The binder covered a face of the target formed by β-strands and their flanking loops, where hydrophobic patches lay among charged side chains. The target was a carboxypeptidase regulatory-like domain-containing protein from Pirellulales, possibly a single domain of it, and the binder was a 119-residue nanobody.

Target sequence: MTLGCSGSGGAGVTGKVTYNGAPVEKGSIAFHPVASGTPFGAPVENGEFKAEKATPGKYRTLVRGMRTDAKPPTREEAGDGPLTPSLDYIAEDAAGNSQEVEIAGNGQTIEIAITGAAVK

Starting nanobody: QWQLVESGGGLVQAGGSLRLSCTASGFIFVIQGFGWYRQTAGNEREWVAFISNSGDTNYADSVKGRFTISRDNAKNTVYLQMNSLKPEDTAVYYCATVYRTPRGSRTYWGQGTPVTVSS

The predicted pose of the binder on its target:
Amino acid sequence: MTLGCSGSGGAGVTGKVTYNGAPVEKGSIAFHPVASGTPFGAPVENGEFKAEKATPGKYRTLVRGMRTDAKPPTREEAGDGPLTPSLDYIAEDAAGNSQEVEIAGNGQTIEIAITGAAVK
Amino acid sequence: QWQLVESGGGLVQAGGSLRLSCTASGFIFVIQGFGWYRQTAGNEREWVAFISNSGDTNYADSVKGRFTISRDNAKNTVYLQMNSLKPEDTAVYYCATVYRTPRGSRTYWGQGTPVTVSS
């Protein structure tokens, strides 16, 4: 195991995110506290992220994959739902999404691998 | 609390320009994408423009080349620069974002800022 301790920025967290084996080219990762605290997060670029403000604790991650060409749905497609573009192609309940992680506040590196059918 | 507040609307002559602002609070702004929408009386909200967390943009065909969406992450603010305005652009303009948590997602809307373009 290769640790990325150097260059991690001290109390931050860095990592890699894949979806169905490929890097998430554009997206985000959010860290939501399991108990109490303030959520934090970072953009994902080319499968990598660096969150510089990471308070130690237990968090539930949430990864979004961002489509840059999304168009709003028609009323027929949306039914009673909102007419906002769906940008996130990764389901919240996809395997590997919404997992608990422990943030130690020591500049740790994590890897998130998500699988599942794309959300349209 | 999570909040979006639009400003910058008003009355303008056709061919003129306006810049709308949308200030967000309570969100992790740097990871949010934002959209602008508009609505006329008796119609559904129409998507106008979108900007991703990384700054990629997309536009409805009716505004391409005239409107520009941008963001300033230091100010937690999204802008819509509207040039070459037409009477057809008259609407209430809203910004919106989808906020996701492990417990679910929710779309947040601002209160809207009215724009009137007179001929």

All structures, gains, losses and neutral effects reported here were computational estimates rather than measurements. Numbering is sequential along each chain, not by an antibody scheme, and residues belong to the binder unless marked as the target's.

At the start, CDR1 lay against target S28, A30, P39, F40, A42 and P43. CDR2 reached target K26, G27, T68 and L87, while CDR3 met target H32, R60, R64 and D88. The framework covered target P72, R75, T84 and P85. Each design was compared with the parent sequence, the best found up to that point, and its mutations were carried forward only if it improved on that parent.

## Design 1: T57Q

T57 in CDR2 only grazed target T68. In this binder, T57Q was predicted to be neutral for binding. The glutamine made no steady target contact, suggesting that this side chain contributed little.

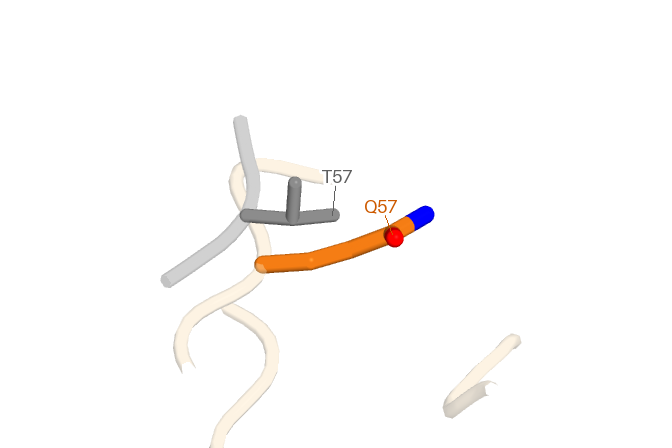
T57Q, with the old side chain gray and the new one orange; target residues, blue in close-ups, were too distant to be drawn here. Only one of the repeated predictions is pictured each time, with dashes for its possible hydrogen bonds; the text counts only contacts that most of the models share.

## Design 2: D56W, R100D, P102K

D56 in CDR2 formed a salt bridge with target K26. In CDR3, R100 paired with target D88 beside the like-charged target R64, and P102 rested on target H32 and R60. The three mutations severely compromised predicted affinity. No reliable complex was obtained. Removing two salt bridges and a rigid proline offered plausible causes, which could not be separated.

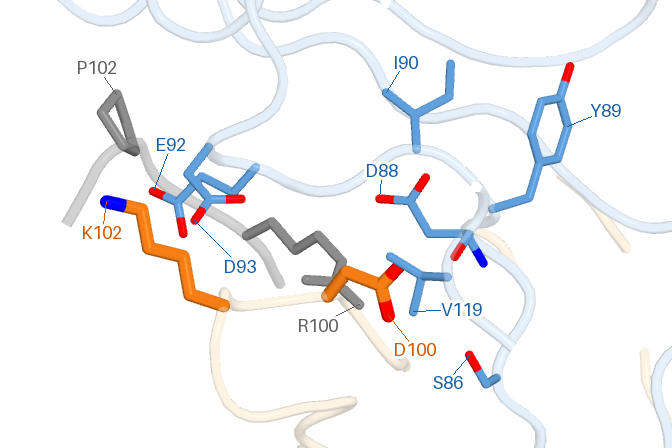
R100D and P102K laid onto the parent's pose, with target S86, D88, Y89, I90, E92 and D93.

## Design 3: Q32F

Q32 in CDR1 made marginal contact with target R64. Given Q32F, binding was expected to diminish. The binder could not be placed with confidence, and so faint an original contact did not explain the loss.

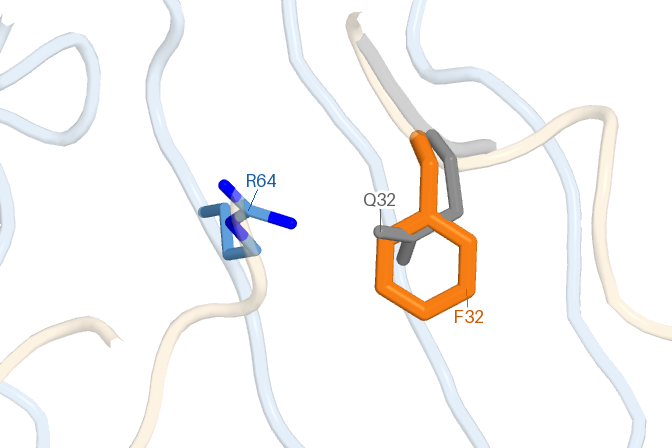
Q32F laid onto the parent's pose, beside target R64.

## Design 4: G33P, S54T, R100M

G33 in CDR1 had no steady partner, S54 in CDR2 brushed target K26 and E45, and R100 contacted target R64 and D88. The binder carrying all three mutations outperformed the parent sequence in modelled binding and replaced it.

T54 packed against target E45, while M100 lay on target L62 and R64 and hydrogen-bonded through its backbone to target H32. P33 had no steady contact. N58 gained target P72, although Y37 lost target T84 and E44 lost its salt bridge to target R75. A stiffer CDR1, added packing or relief of charge repulsion could each have helped.

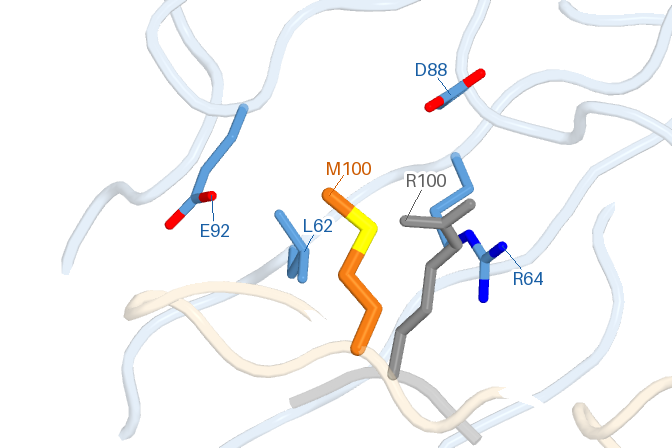
R100M with target L62, R64, D88 and E92.

## Design 5: D56S

D56 still formed its salt bridge with target K26. With D56S, the target was predicted to be held more weakly. No dependable binding mode emerged. Serine, short and uncharged, probably could not replace the carboxylate's attraction to the lysine.

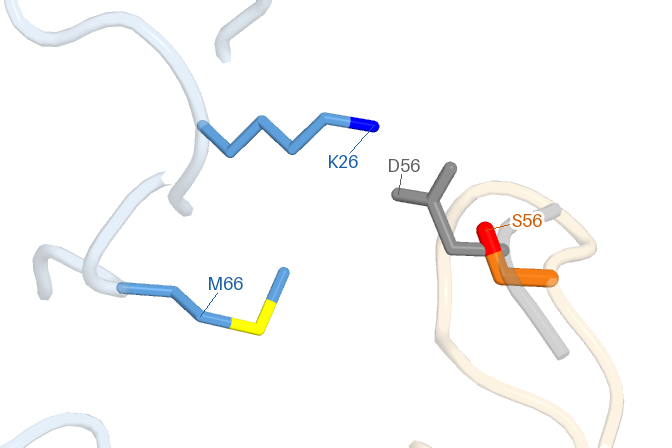
D56S with target K26 and M66.

## Design 6: I28Q, F50Y

I28 in CDR1 packed against target P39 and F40, and F50 in CDR2 lightly touched target T84. Together, the mutations were predicted to be highly detrimental to binding. The binder's position became uncertain. Both added polar groups to nonpolar side chains, which may have made burial costly, but neither could be blamed individually.

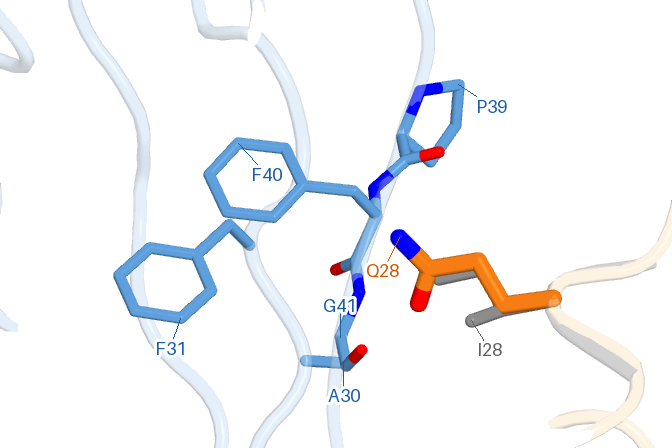
I28Q laid onto the parent's pose, with target A30, F31, P39, F40 and G41.

## Design 7: Y99D

Y99 in CDR3 skimmed target H32 and P39. The Y99D mutation left predicted affinity about the same. D99 just reached target R64, to which the M100 backbone gained a hydrogen bond. Meanwhile, I31 lost target A30 and P102 lost target H32 and R60, so gains and losses may have cancelled.

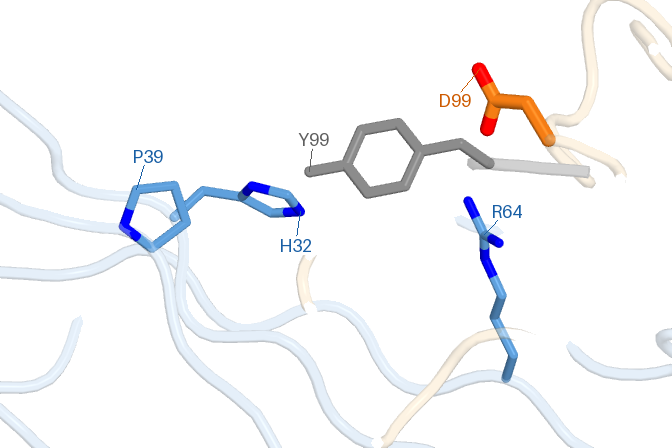
Y99D with target H32, P39 and R64.

## Design 8: Y99F

The parent sequence retained Y99, at the edge of target H32 and P39. Given Y99F, which removed only a hydroxyl, diminished binding was expected. The complex could not be modelled reliably. The contacts did not explain why aspartate was tolerated and phenylalanine was not, though a preference for a polar group would fit both.

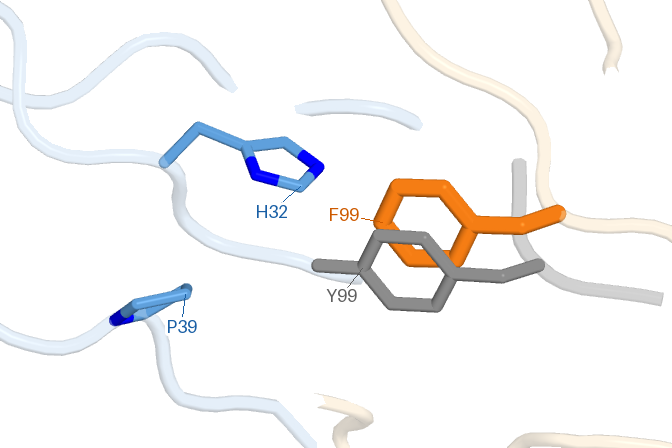
Y99F with target H32 and P39.

## Design 9: I28A, G104I

I28 lay on target P39 and F40, while G104 in CDR3 scarcely reached target E92. The double mutant fell far below the parent sequence in computed binding. It yielded no trustworthy pose. Alanine may have left the hydrophobic patch uncovered, or isoleucine may have strained a loop suited to glycine.

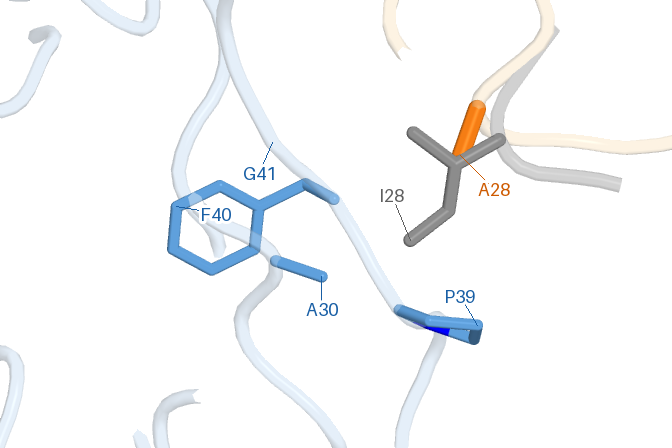
I28A with target A30, P39, F40 and G41.

## Design 10: V30N

V30 in CDR1 packed against target P43. With V30N, the target was predicted to be held about equally tightly. N30 instead hydrogen-bonded to the backbone of target G41, apparently exchanging a small nonpolar contact for a polar one of similar value.

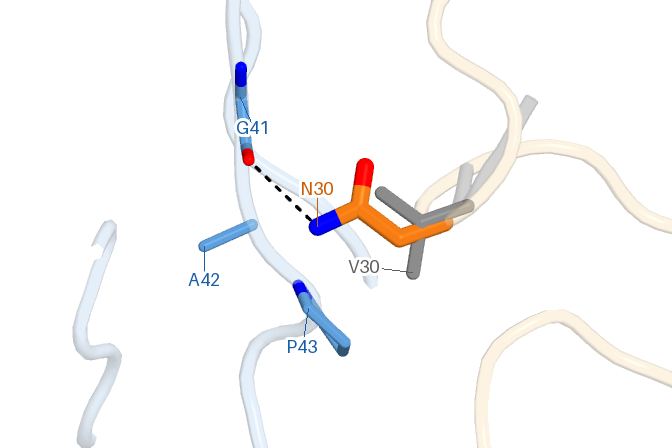
V30N with target G41, A42 and P43.

## Design 11: I28F, V98H, P102H

I28 contacted target P39 and F40, V98 in CDR3 met target P82, and P102 rested on target H32 and R60. The combined mutations were predicted to be very harmful to binding. No convincing placement was found. Each introduced a bulkier aromatic side chain, so crowding was possible at any of the three sites.

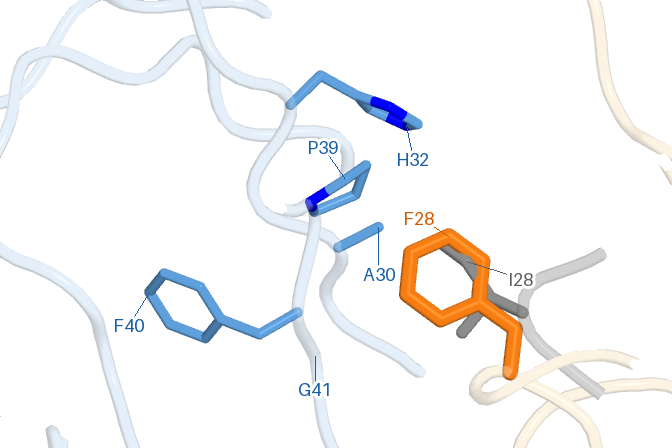
I28F with target A30, H32, P39, F40 and G41.

## Design 12: V30I, M100R

V30 touched target P43, and M100 contacted target H32, L62 and R64. The two mutations, one restoring the original arginine, boosted predicted affinity and entered the parent sequence.

I30 stayed on target P43. R100 kept the packing on target L62 and R64, reached target E92, and formed a salt bridge with target D88 and a hydrogen bond to the backbone of target I90. These additions may have outweighed repulsion from target R64, the lost hydrogen bond to target H32 and the separation of N58 from target P72. However, the contribution of I30 was not isolated, and Design 4 had improved while making the opposite exchange at position 100.

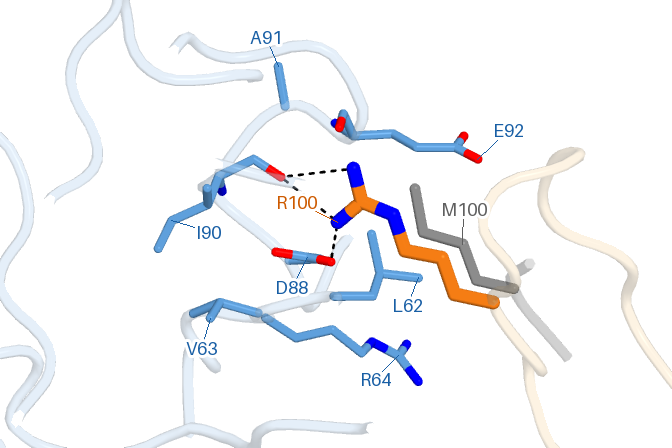
M100R with target L62, R64, D88, I90 and E92.

## Design 13: P102Q

P102 packed against target H32 and R60. Given P102Q alone, binding was expected to be greatly diminished. The docking became unreliable. Because Design 7 had lost the same contacts at no net cost, proline's restraint of the CDR3 backbone may have mattered more than its packing.

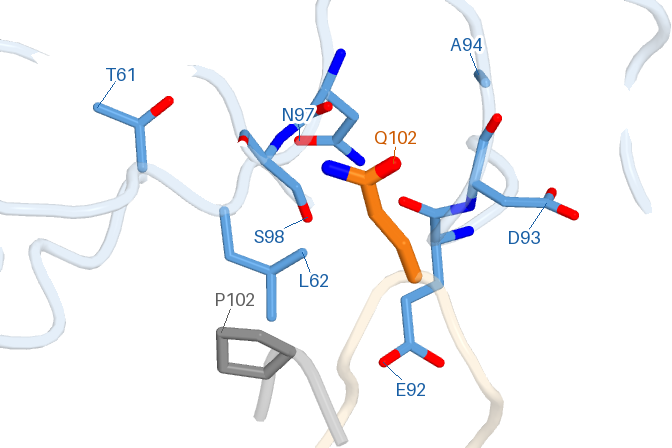
P102Q laid onto the parent's pose, with target T61, L62, E92, D93, A94, N97 and S98.

## Design 14: S52L

S52 in CDR2 made only glancing contact with target T68. The binder carrying S52L far outperformed the parent sequence in predicted binding and became the new parent. L52 packed against target M66, T68 and L87. Contacts also formed between P33 and target R64, Y37 and target T84, and W47 and target P85. Leucine probably filled a largely nonpolar space that serine had left open, helping the surrounding interface to settle.

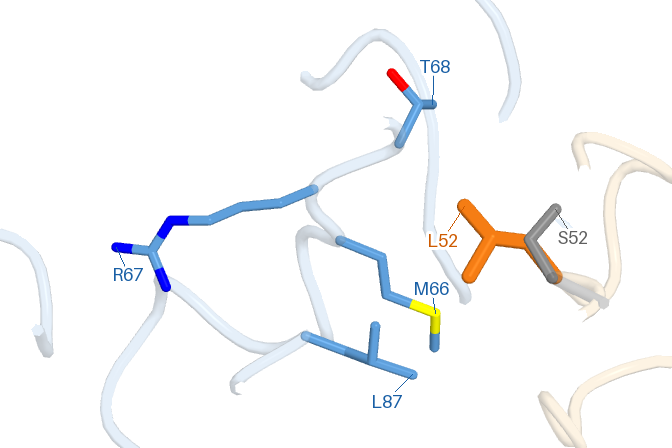
S52L with target M66, R67, T68 and L87.

## Design 15: R100W

R100, still beside target R64, now formed salt bridges with target D88 and E92 and a hydrogen bond to the backbone of target I90. With R100W, the target was expected to be held more weakly. W100 packed against target R64, M66 and D88 and hydrogen-bonded to the last, while P33 lost target R64. The neutral ring apparently could not compensate for the lost salt bridges.

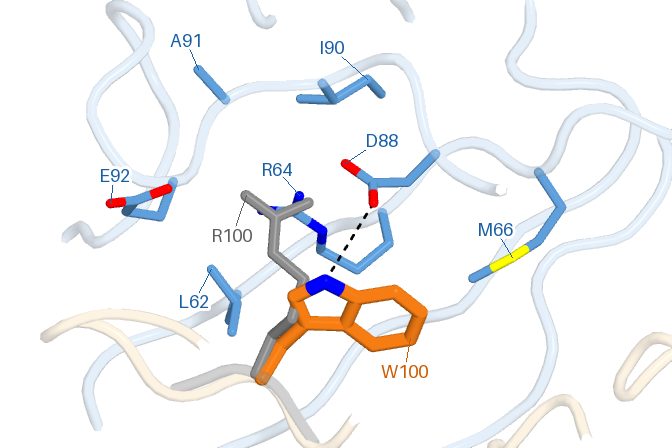
R100W with target R64, M66, D88, I90 and E92.

## Design 16: L52D, T54W

L52 sat against target M66, T68 and L87, and T54 against target K26 and E45. The two mutations sharply compromised computed affinity. D52 kept only a slight contact with target M66, while W54 spread over target K26, G27, P43 and M66. W47 gained target L83, but I31 lost target G41 and P33 lost target R64 and M66. A charge at the nonpolar patch was a likely cause, although the bulky tryptophan may also have displaced CDR1.

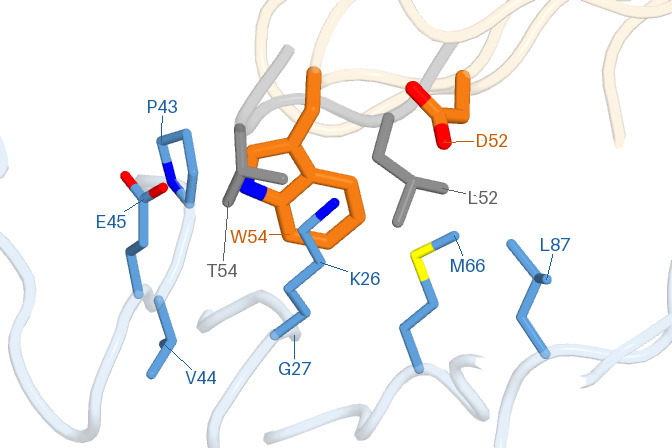
L52D and T54W with target K26, G27, P43, E45, M66 and L87.

## The resulting interface

Design 14 was the best overall, with far better predicted binding than the starting nanobody. It carried V30I, G33P, S52L and S54T, with position 100 returned to arginine, and its interface was modelled with confidence.

Final sequence: QWQLVESGGGLVQAGGSLRLSCTASGFIFIIQPFGWYRQTAGNEREWVAFILNTGDTNYADSVKGRFTISRDNAKNTVYLQMNSLKPEDTAVYYCATVYRTPRGSRTYWGQGTPVTVSS

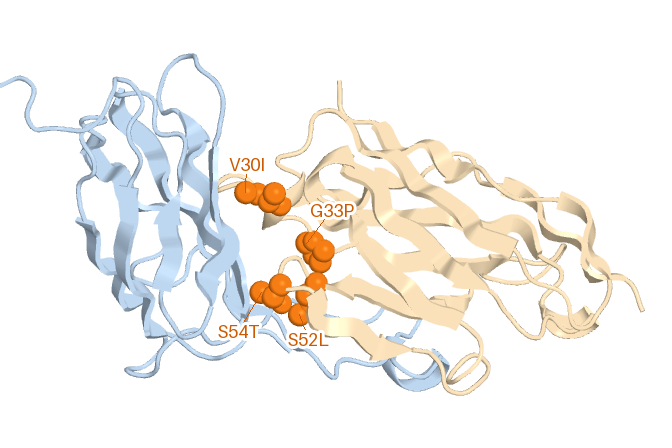
The final complex, with the target pale blue, the binder pale orange and the side chains that differ from the start as orange spheres.

The predictions most clearly favored a hydrophobic side chain, leucine, at position 52, against target M66, T68 and L87. Single mutations also supported aspartate at 56 opposite target K26, proline at 102 beside target H32 and R60, and arginine over tryptophan at 100, facing target D88 and E92. I30, P33 and T54 were supported only in combinations. Isoleucine at 28, on target P39 and F40, appeared worth keeping, although it was never changed alone. I31, F50, N53 and the framework residues Y37, E44 and W47 supplied further contacts whose individual worth was untested.

Positions 30 and 57 tolerated polar amides, and position 99 accepted aspartate. The predictions disfavored phenylalanine at 32 or 99 and, less certainly, an acidic residue at 52. Overall, they favored covering the target's nonpolar patches with aliphatic side chains while avoiding the loss of the neighboring salt bridges or the CDR3 proline at 102.